# Nanobody substitutions against a clostridial DUF4176 protein

The nanobody covers a patch of a DUF4176 domain-containing protein from Clostridium made up of a strand, nearby loops and part of a helix. Hydrophobic and charged side chains lie side by side on this surface.

Target sequence: MVKLLPLGSVVIIDTEKSEKILIVGRLVRKDIDSNVFDYCGVRAPLGLNGEELVMFNHEDVKRLMFVGFQDEDELVYSATITKQREDVKKNNTKY

Starting nanobody: EVQLVESGGGLVQPGGSLRLSCAASGFTFDFYFMSWVRQAPGKGLEWVATIKLDGSSADYVDSVQGRFTISRDNAKKSLYLQMNSLRAEDTAVYYCARVAIGGDSDHYEFDKRGQGTLVTVSS

Computed backbone of the complex, before any changes:
């Protein structure tokens, strides 16, 4: 099972521009008909600036710059997300 | 306290195989890229391989590409190096290393390593 990074983590992702991204969401989709992405984020240090959120997956992480806040609430929710991610990935591979 | 403990080293003939293990504790293993590095007698430290967070991809130094396989088991907090087709030039102390978070470099930097395990490849 894959454990996703906490919200507030900062990563560099493997795209054309090697973008630095602040993670603000997990298990998200652009619309009801699209696949679920592991993460969405905003470009650091710009933040929420009217541009579209950057969608990416766990395997797209090229480098970790910062690991977000981890408290008891995050540990509990992380377990929920881990289980939900397994269910979503199974459904994406079912035909 | 962060600990990395390597095992599995030994004496092996050229063409042989070994599997190294590293037990990690004291940190959230799942959130670090992990590496093997080695130091041959009288030489500096050489990067060998790095594996990403979920084990989905890995990078290798050219001299071991196709012969060595890095893997991880996040549930067991463990890192592995399968070494096949061993050569005399692979003789070294092998270290399990944690890749530092942050930095501006195009290369891997390591903020923790274990005490190492000796691999000797000799006839």

All structures and binding outcomes here are computed, not measured. Residues are numbered sequentially along each chain, not by an antibody scheme, and CDR1 to CDR3 are the nanobody's binding loops. Each round modifies the reference, the best design so far, and is judged against it.

## Round 1: glycine 102 to serine

Gly102 in CDR3 makes a backbone-to-backbone hydrogen bond with target Leu64. Briefly, what does serine do to binding?

Prediction: It impairs it, and the starting design remains the reference. No reliable pose emerges; a side chain may hinder the backbone pairing.

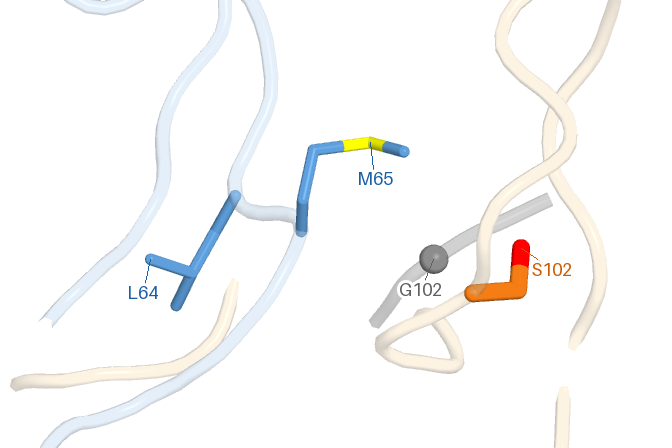
Glycine 102 to serine, with the old residue gray, the new orange, and target Leu64 and Met65 blue. Each close-up shows one of several predicted models, with close polar atoms joined by dashes; only those that persist from model to model count as bonds in the text.

## Round 2: phenylalanine 31 to histidine

Phe31 in CDR1 rests against target Lys3, Leu4, Leu5, Pro6, Val67 and Gln70. Assume histidine replaces it. Is binding expected to drop?

Prediction: Yes, it drops, so Phe31 stays. The variant cannot be placed with confidence, but a smaller, polar ring probably suits this largely hydrophobic patch less well.

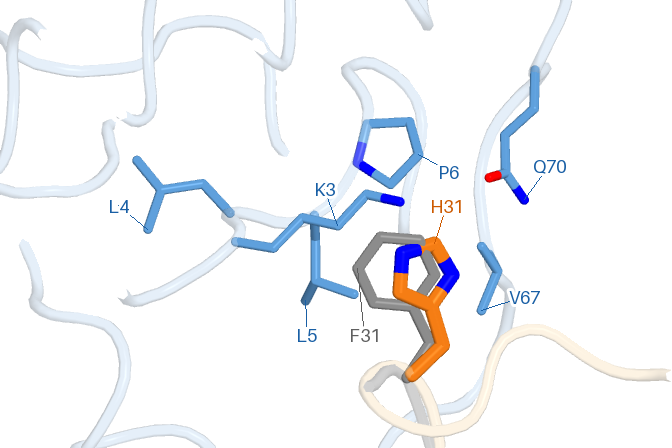
Phenylalanine 31 to histidine, overlaid on the earlier pose, with target Lys3 to Pro6, Val67 and Gln70.

## Round 3: isoleucine 101 to glutamate

Ile101 in CDR3 contacts target Leu64 and Met65. True or false: the glutamate variant is predicted to bind less tightly than the reference.

Prediction: False; it binds more tightly and becomes the reference. Glu101 lies against target Leu64, Phe66 and Val67 and hydrogen-bonds to the Val67 backbone. Binder Tyr32 gains contact with target Leu64, while Gly102 and Asp104 add backbone hydrogen bonds to target Met65 and Arg63, respectively. Glutamate may anchor the loop along the strand.

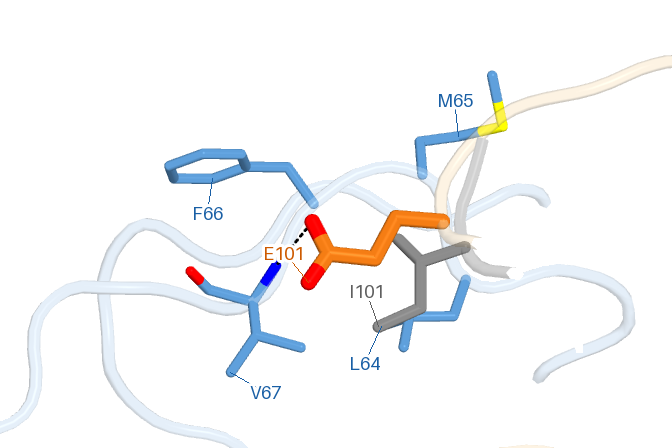
Isoleucine 101 to glutamate, with target Leu64 to Val67.

## Round 4: serine 105 to leucine

Ser105 in CDR3 hydrogen-bonds through its backbone to target Arg63. Is leucine good or bad for binding?

Prediction: Good, and it is carried forward. Leu105 keeps that bond and packs against target Ile12 and Arg63, probably burying nonpolar surface beyond serine's reach.

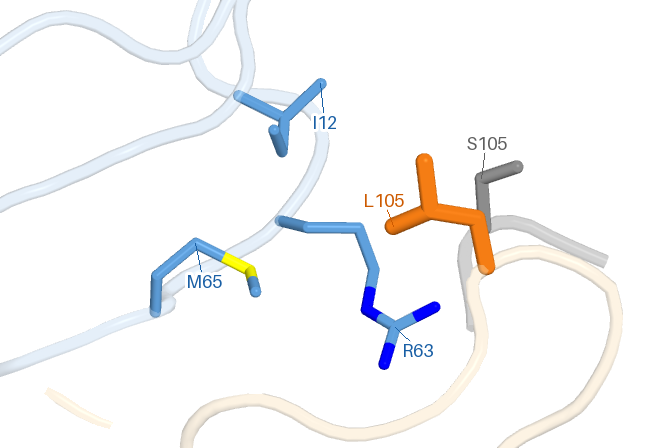
Serine 105 to leucine, with target Ile12, Arg63 and Met65.

## Round 5: phenylalanine 33 to lysine, glutamate 101 to aspartate

Phe33 in CDR1 covers target Val61 to Leu64, and binder Glu101 meets Leu64, Phe66 and Val67. Is this pair likely to reinforce the interaction?

Prediction: No, it greatly undermines it, and neither is kept. There is no dependable pose. Trading a ring for a charge, shortening the acidic side chain, or both could be responsible.

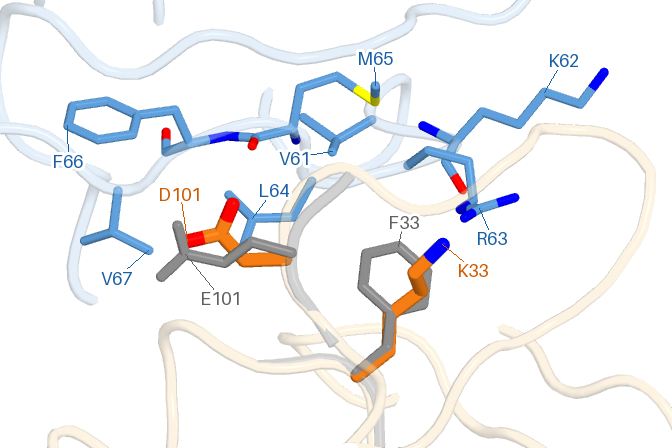
Phenylalanine 33 to lysine and glutamate 101 to aspartate, overlaid on the earlier pose, with target Val61 to Val67.

## Round 6: glycine 103 to tyrosine

Gly103 in CDR3 only grazes target Arg63 and Met65. In short, how does tyrosine affect binding?

Prediction: It impairs it severely, so glycine stays. Tyr103 finds no lasting contact, binder Lys52 loses its hydrogen bond to target Glu59, and Glu101 leaves target Phe66. The bulky ring may distort the loop.

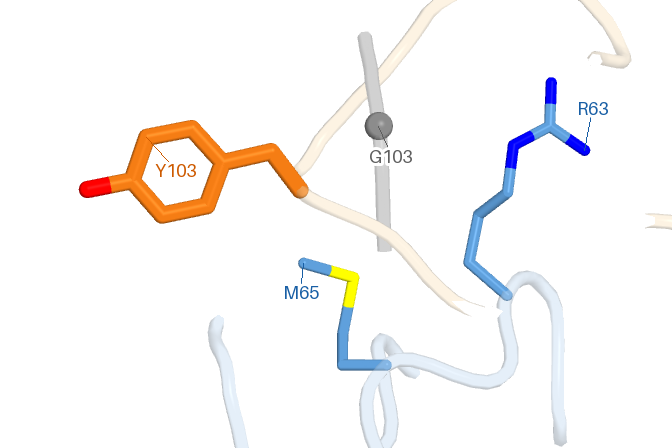
Glycine 103 to tyrosine, with target Arg63 and Met65.

## Round 7: leucine 53 to valine, aspartate 54 to asparagine

In CDR2, Leu53 touches target Leu5 and His58, while Asp54 touches His58 near the like-charged Glu59. Suppose both change. Is binding expected to fall?

Prediction: Yes, steeply, and the reference stands. The pose is uncertain. Lost leucine packing might outweigh any relief of charge repulsion, but the two effects cannot be separated.

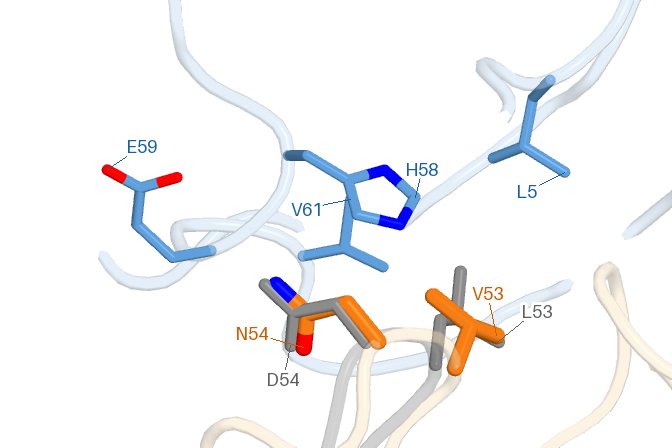
Leucine 53 to valine and aspartate 54 to asparagine, with target Leu5, His58, Glu59 and Val61.

## Round 8: threonine 28 to valine, lysine 52 to tyrosine

Thr28 in CDR1 hydrogen-bonds to target Gln70, and Lys52 in CDR2 to the backbone of target Glu59. True or false: this variant has weaker predicted binding.

Prediction: False; binding is stronger, and both substitutions join the reference. Val28 only brushes target Lys3 and Gln70, while Tyr52 leans on target Lys62. Binder Leu53 gains target Val61, and Leu105 gains target Ser18. Added packing may outweigh the lost hydrogen bonds, though neither substitution can be credited alone.

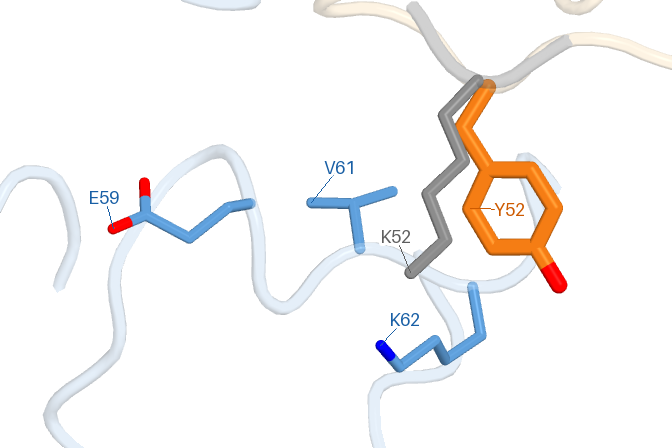
Lysine 52 to tyrosine, with target Glu59, Val61 and Lys62.

## Round 9: phenylalanine 31 to leucine

Phe31 now contacts target Lys3, Leu5, Pro6, Val67 and Gln70. Good or bad for binding: leucine here?

Prediction: Very bad, so it is dropped. Leu31 misses Val67 and Gln70, and binder Tyr32 and Glu101 lose target Leu64, although Val28 settles against target Lys3. Spanning this patch seems to take a large ring.

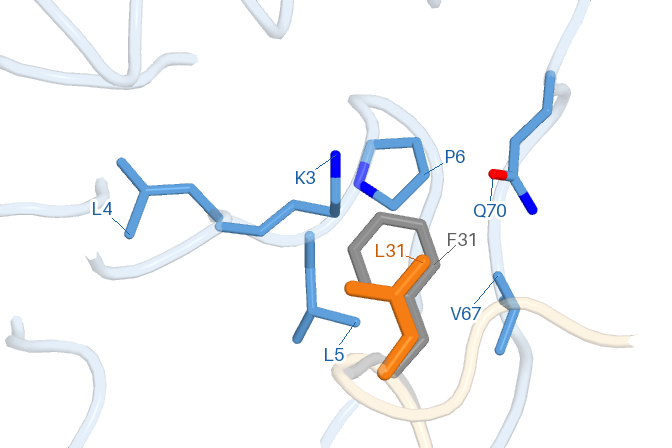
Phenylalanine 31 to leucine, with target Lys3 to Pro6, Val67 and Gln70.

## Round 10: phenylalanine 31 to tyrosine, glutamate 101 to leucine

Phe31 spans that same patch, while Glu101 touches target Leu64, Phe66 and Val67 and bonds to the Val67 backbone. Are these substitutions likely to strengthen the interaction?

Prediction: No, they weaken it and are set aside. Tyr31 keeps the ring's contacts and hydrogen-bonds to the backbone of target Leu4. Leu101 loses Phe66 and the Val67 bond, and binder Gly102 unpairs from target Met65. The losses suggest position 101 as the cause without isolating it.

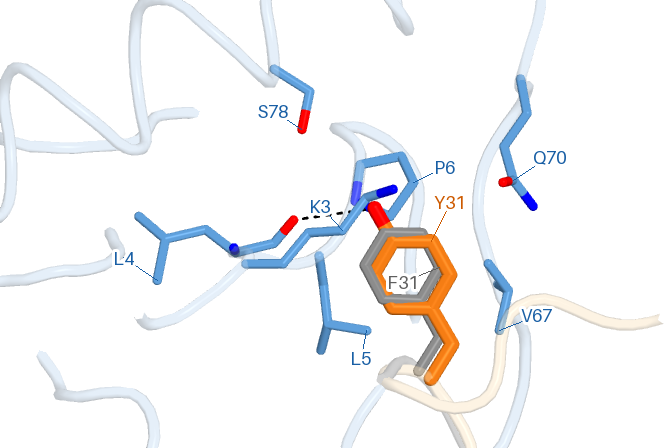
Phenylalanine 31 to tyrosine, with target Lys3 to Pro6, Val67, Gln70 and Ser78.

## Round 11: glutamate 101 to leucine, leucine 105 to glutamate

Glu101 holds the target's Val67 backbone, and Leu105 lies against target Ile12, Ser18 and Arg63. Briefly, what does swapping them do to binding?

Prediction: It impairs it greatly; the reference is unchanged. Leu101 touches target Leu64 and Val67 without the hydrogen bond, and Glu105 keeps only its backbone bond to Arg63. Composition is identical, so placement of the charged and nonpolar groups appears to matter.

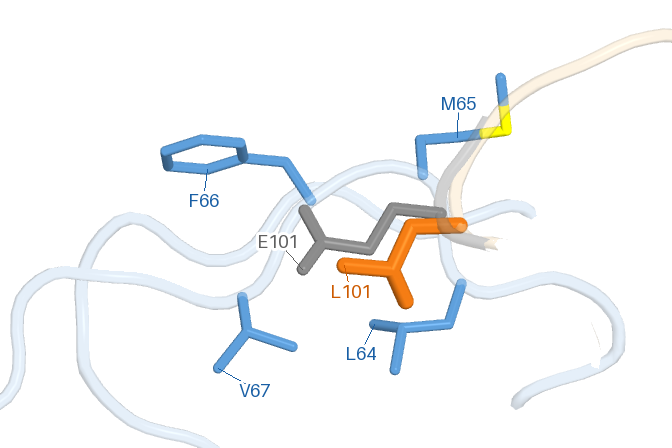
Glutamate 101 to leucine, with target Leu64 to Val67.

## Round 12: glutamate 101 to isoleucine

Glu101 contacts target Leu64, Phe66 and Val67. Assume isoleucine returns. Is binding expected to drop?

Prediction: Yes, sharply, so glutamate stays. Ile101 reaches only target Leu64 and Met65, binder Tyr32 and Phe33 lose Leu64, and Leu53 loses target Val61. Glutamate's hydrogen bond to Val67 may help seat the other loops too.

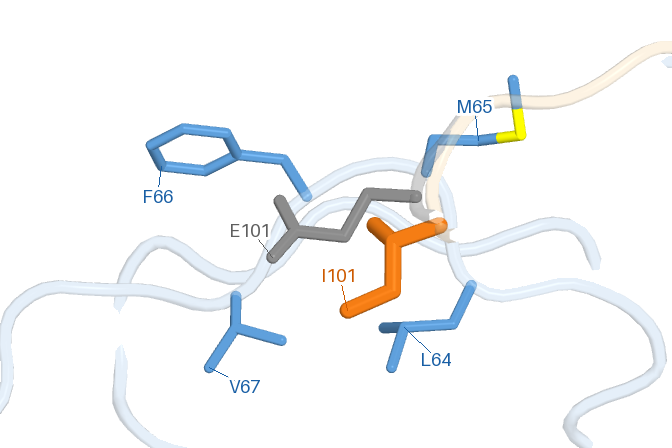
Glutamate 101 to isoleucine, with target Leu64 to Val67.

## Round 13: phenylalanine 33 to tryptophan, glycine 103 to glutamate

Phe33 covers target Val61 to Leu64, and Gly103 skims target Met65. True or false: this variant is predicted to bind less tightly.

Prediction: True, far less tightly, and it is discarded. No trustworthy pose shows why; an oversized ring or a less flexible loop could each contribute.

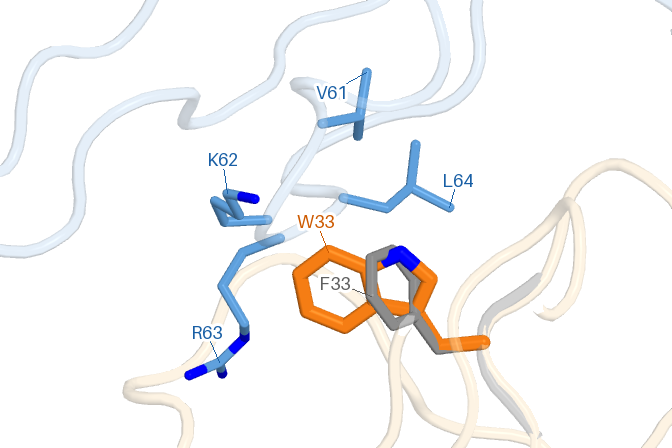
Phenylalanine 33 to tryptophan, overlaid on the earlier pose, with target Val61 to Leu64.

## Round 14: phenylalanine 33 to tyrosine, tyrosine 52 to leucine

Phe33 lies along target Val61 to Leu64, sharing Lys62 with binder Tyr52. Is this pair good or bad for binding?

Prediction: Very bad, and neither is retained. The complex cannot be modelled confidently. Either substitution might disturb the packing around Lys62.

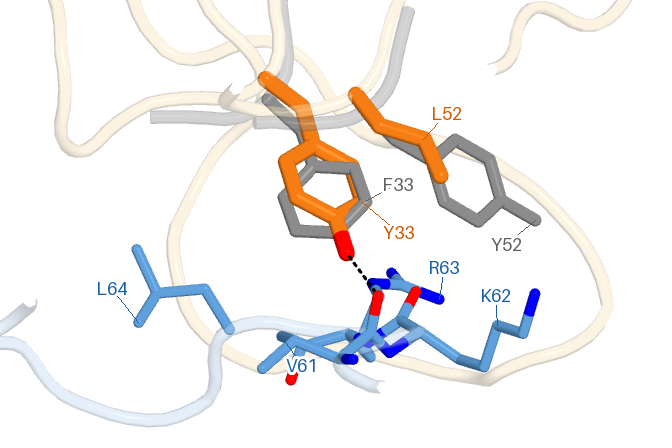
Phenylalanine 33 to tyrosine and tyrosine 52 to leucine, with target Val61 to Leu64.

## Round 15: phenylalanine 33 to tyrosine

Phe33 still covers target Val61 to Leu64. Is tyrosine alone likely to reinforce the interaction?

Prediction: No, it strongly undermines it, so Phe33 remains. Tyr33 hydrogen-bonds to the target's Val61 and Lys62 backbone but packs only against Lys62. Binder Tyr32 and Glu101 lose target Leu64, and Leu53 loses target Val61. Accommodating the hydroxyl apparently costs more than its bonds return.

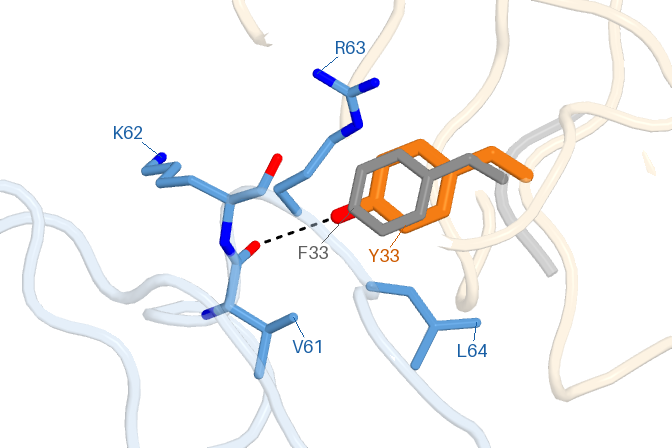
Phenylalanine 33 to tyrosine, with target Val61 to Leu64.

## Round 16: leucine 105 to arginine

Leu105 contacts target Ile12, Ser18 and Arg63. In short, how does arginine affect binding?

Prediction: It impairs it, and leucine stays. Arg105 keeps Ile12, Ser18 and the backbone bond to Arg63, and adds a hydrogen bond to the Ser18 backbone. It no longer packs against Arg63, however, perhaps because the positive charges repel.

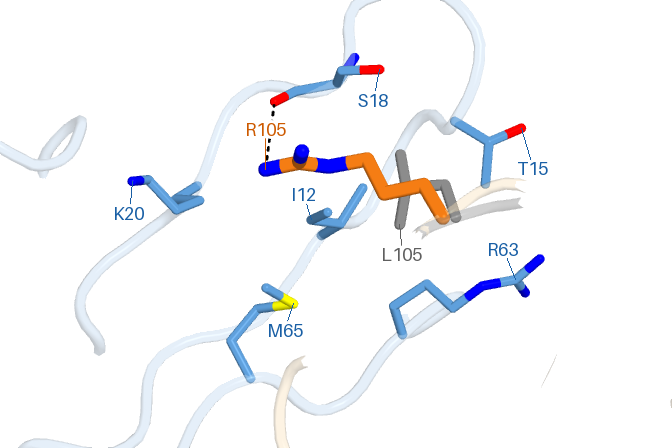
Leucine 105 to arginine, with target Ile12, Thr15, Ser18, Lys20, Arg63 and Met65.

## Round 17: alanine 100 to leucine

Ala100 in CDR3 makes only glancing contact with target Leu64. Suppose leucine replaces it. Is binding expected to fall?

Prediction: Yes, by a wide margin, so alanine stays. Leu100 gains no contact, while binder Glu101 loses its packing with target Phe66 and Val67, and Gly102 its bond to target Met65. The extra bulk probably displaces the loop.

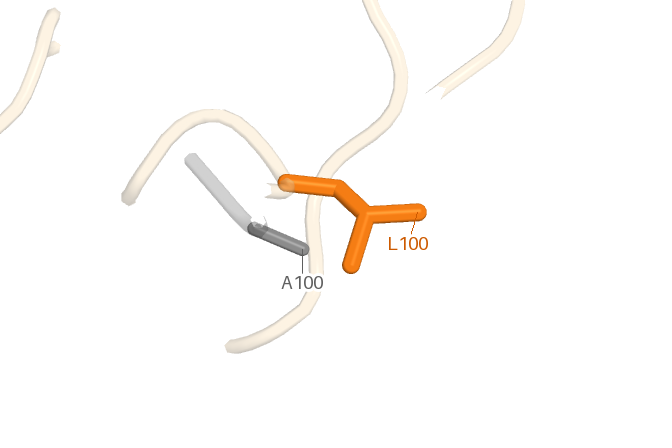
Alanine 100 to leucine, with no target residue near enough to draw.

## Round 18: phenylalanine 33 to tryptophan

Phe33 rests on target Val61 to Leu64. True or false: tryptophan alone weakens predicted binding.

Prediction: True, greatly, and the reference holds. No reliable pose is found, but the double ring is plausibly too large for this site.

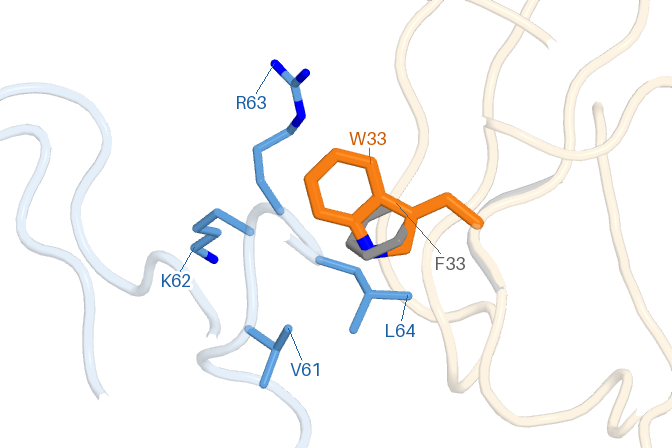
Phenylalanine 33 to tryptophan, overlaid on the earlier pose, with target Val61 to Leu64.

## The resulting design

The best design of the series combines threonine 28 to valine, lysine 52 to tyrosine, isoleucine 101 to glutamate and serine 105 to leucine. It is predicted to bind far better than the start, with a confidently modelled interface.

Final nanobody: EVQLVESGGGLVQPGGSLRLSCAASGFVFDFYFMSWVRQAPGKGLEWVATIYLDGSSADYVDSVQGRFTISRDNAKKSLYLQMNSLRAEDTAVYYCARVAEGGDLDHYEFDKRGQGTLVTVSS

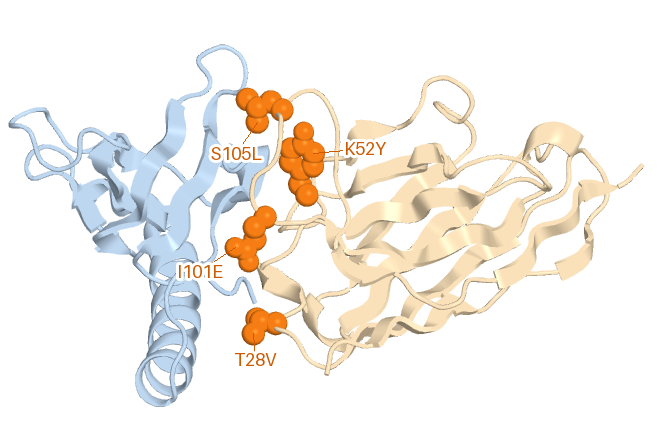
The final complex, with the target pale blue, the nanobody pale orange, and side chains that differ from the start as orange spheres.

## What this target wants from a binder

The predictions favor a CDR3 that hydrogen-bonds along the target's strand at Arg63 to Met65. They prefer glutamate at binder position 101, reaching the target's Val67 backbone, and nonpolar leucine at 105, covering target Ile12 and Arg63. Binder positions 100, 102 and 103 do best kept small, as alanine and two glycines.

In CDR1, they favor phenylalanine at both 31 and 33, one bridging the target's N-terminal loop and Val67, the other covering target Val61 to Leu64. In CDR2, Tyr52, Leu53 and Asp54 add packing, though these, like Val28 in CDR1, are assessed only in paired substitutions.

The predictions argue against bulk at 100 or 103, serine at 102, an aliphatic residue at 101, a charge at 105, and even close substitutes for Phe33. A new hydrogen bond is not enough when it costs packing, as tyrosine at 33 and arginine at 105 both suggest.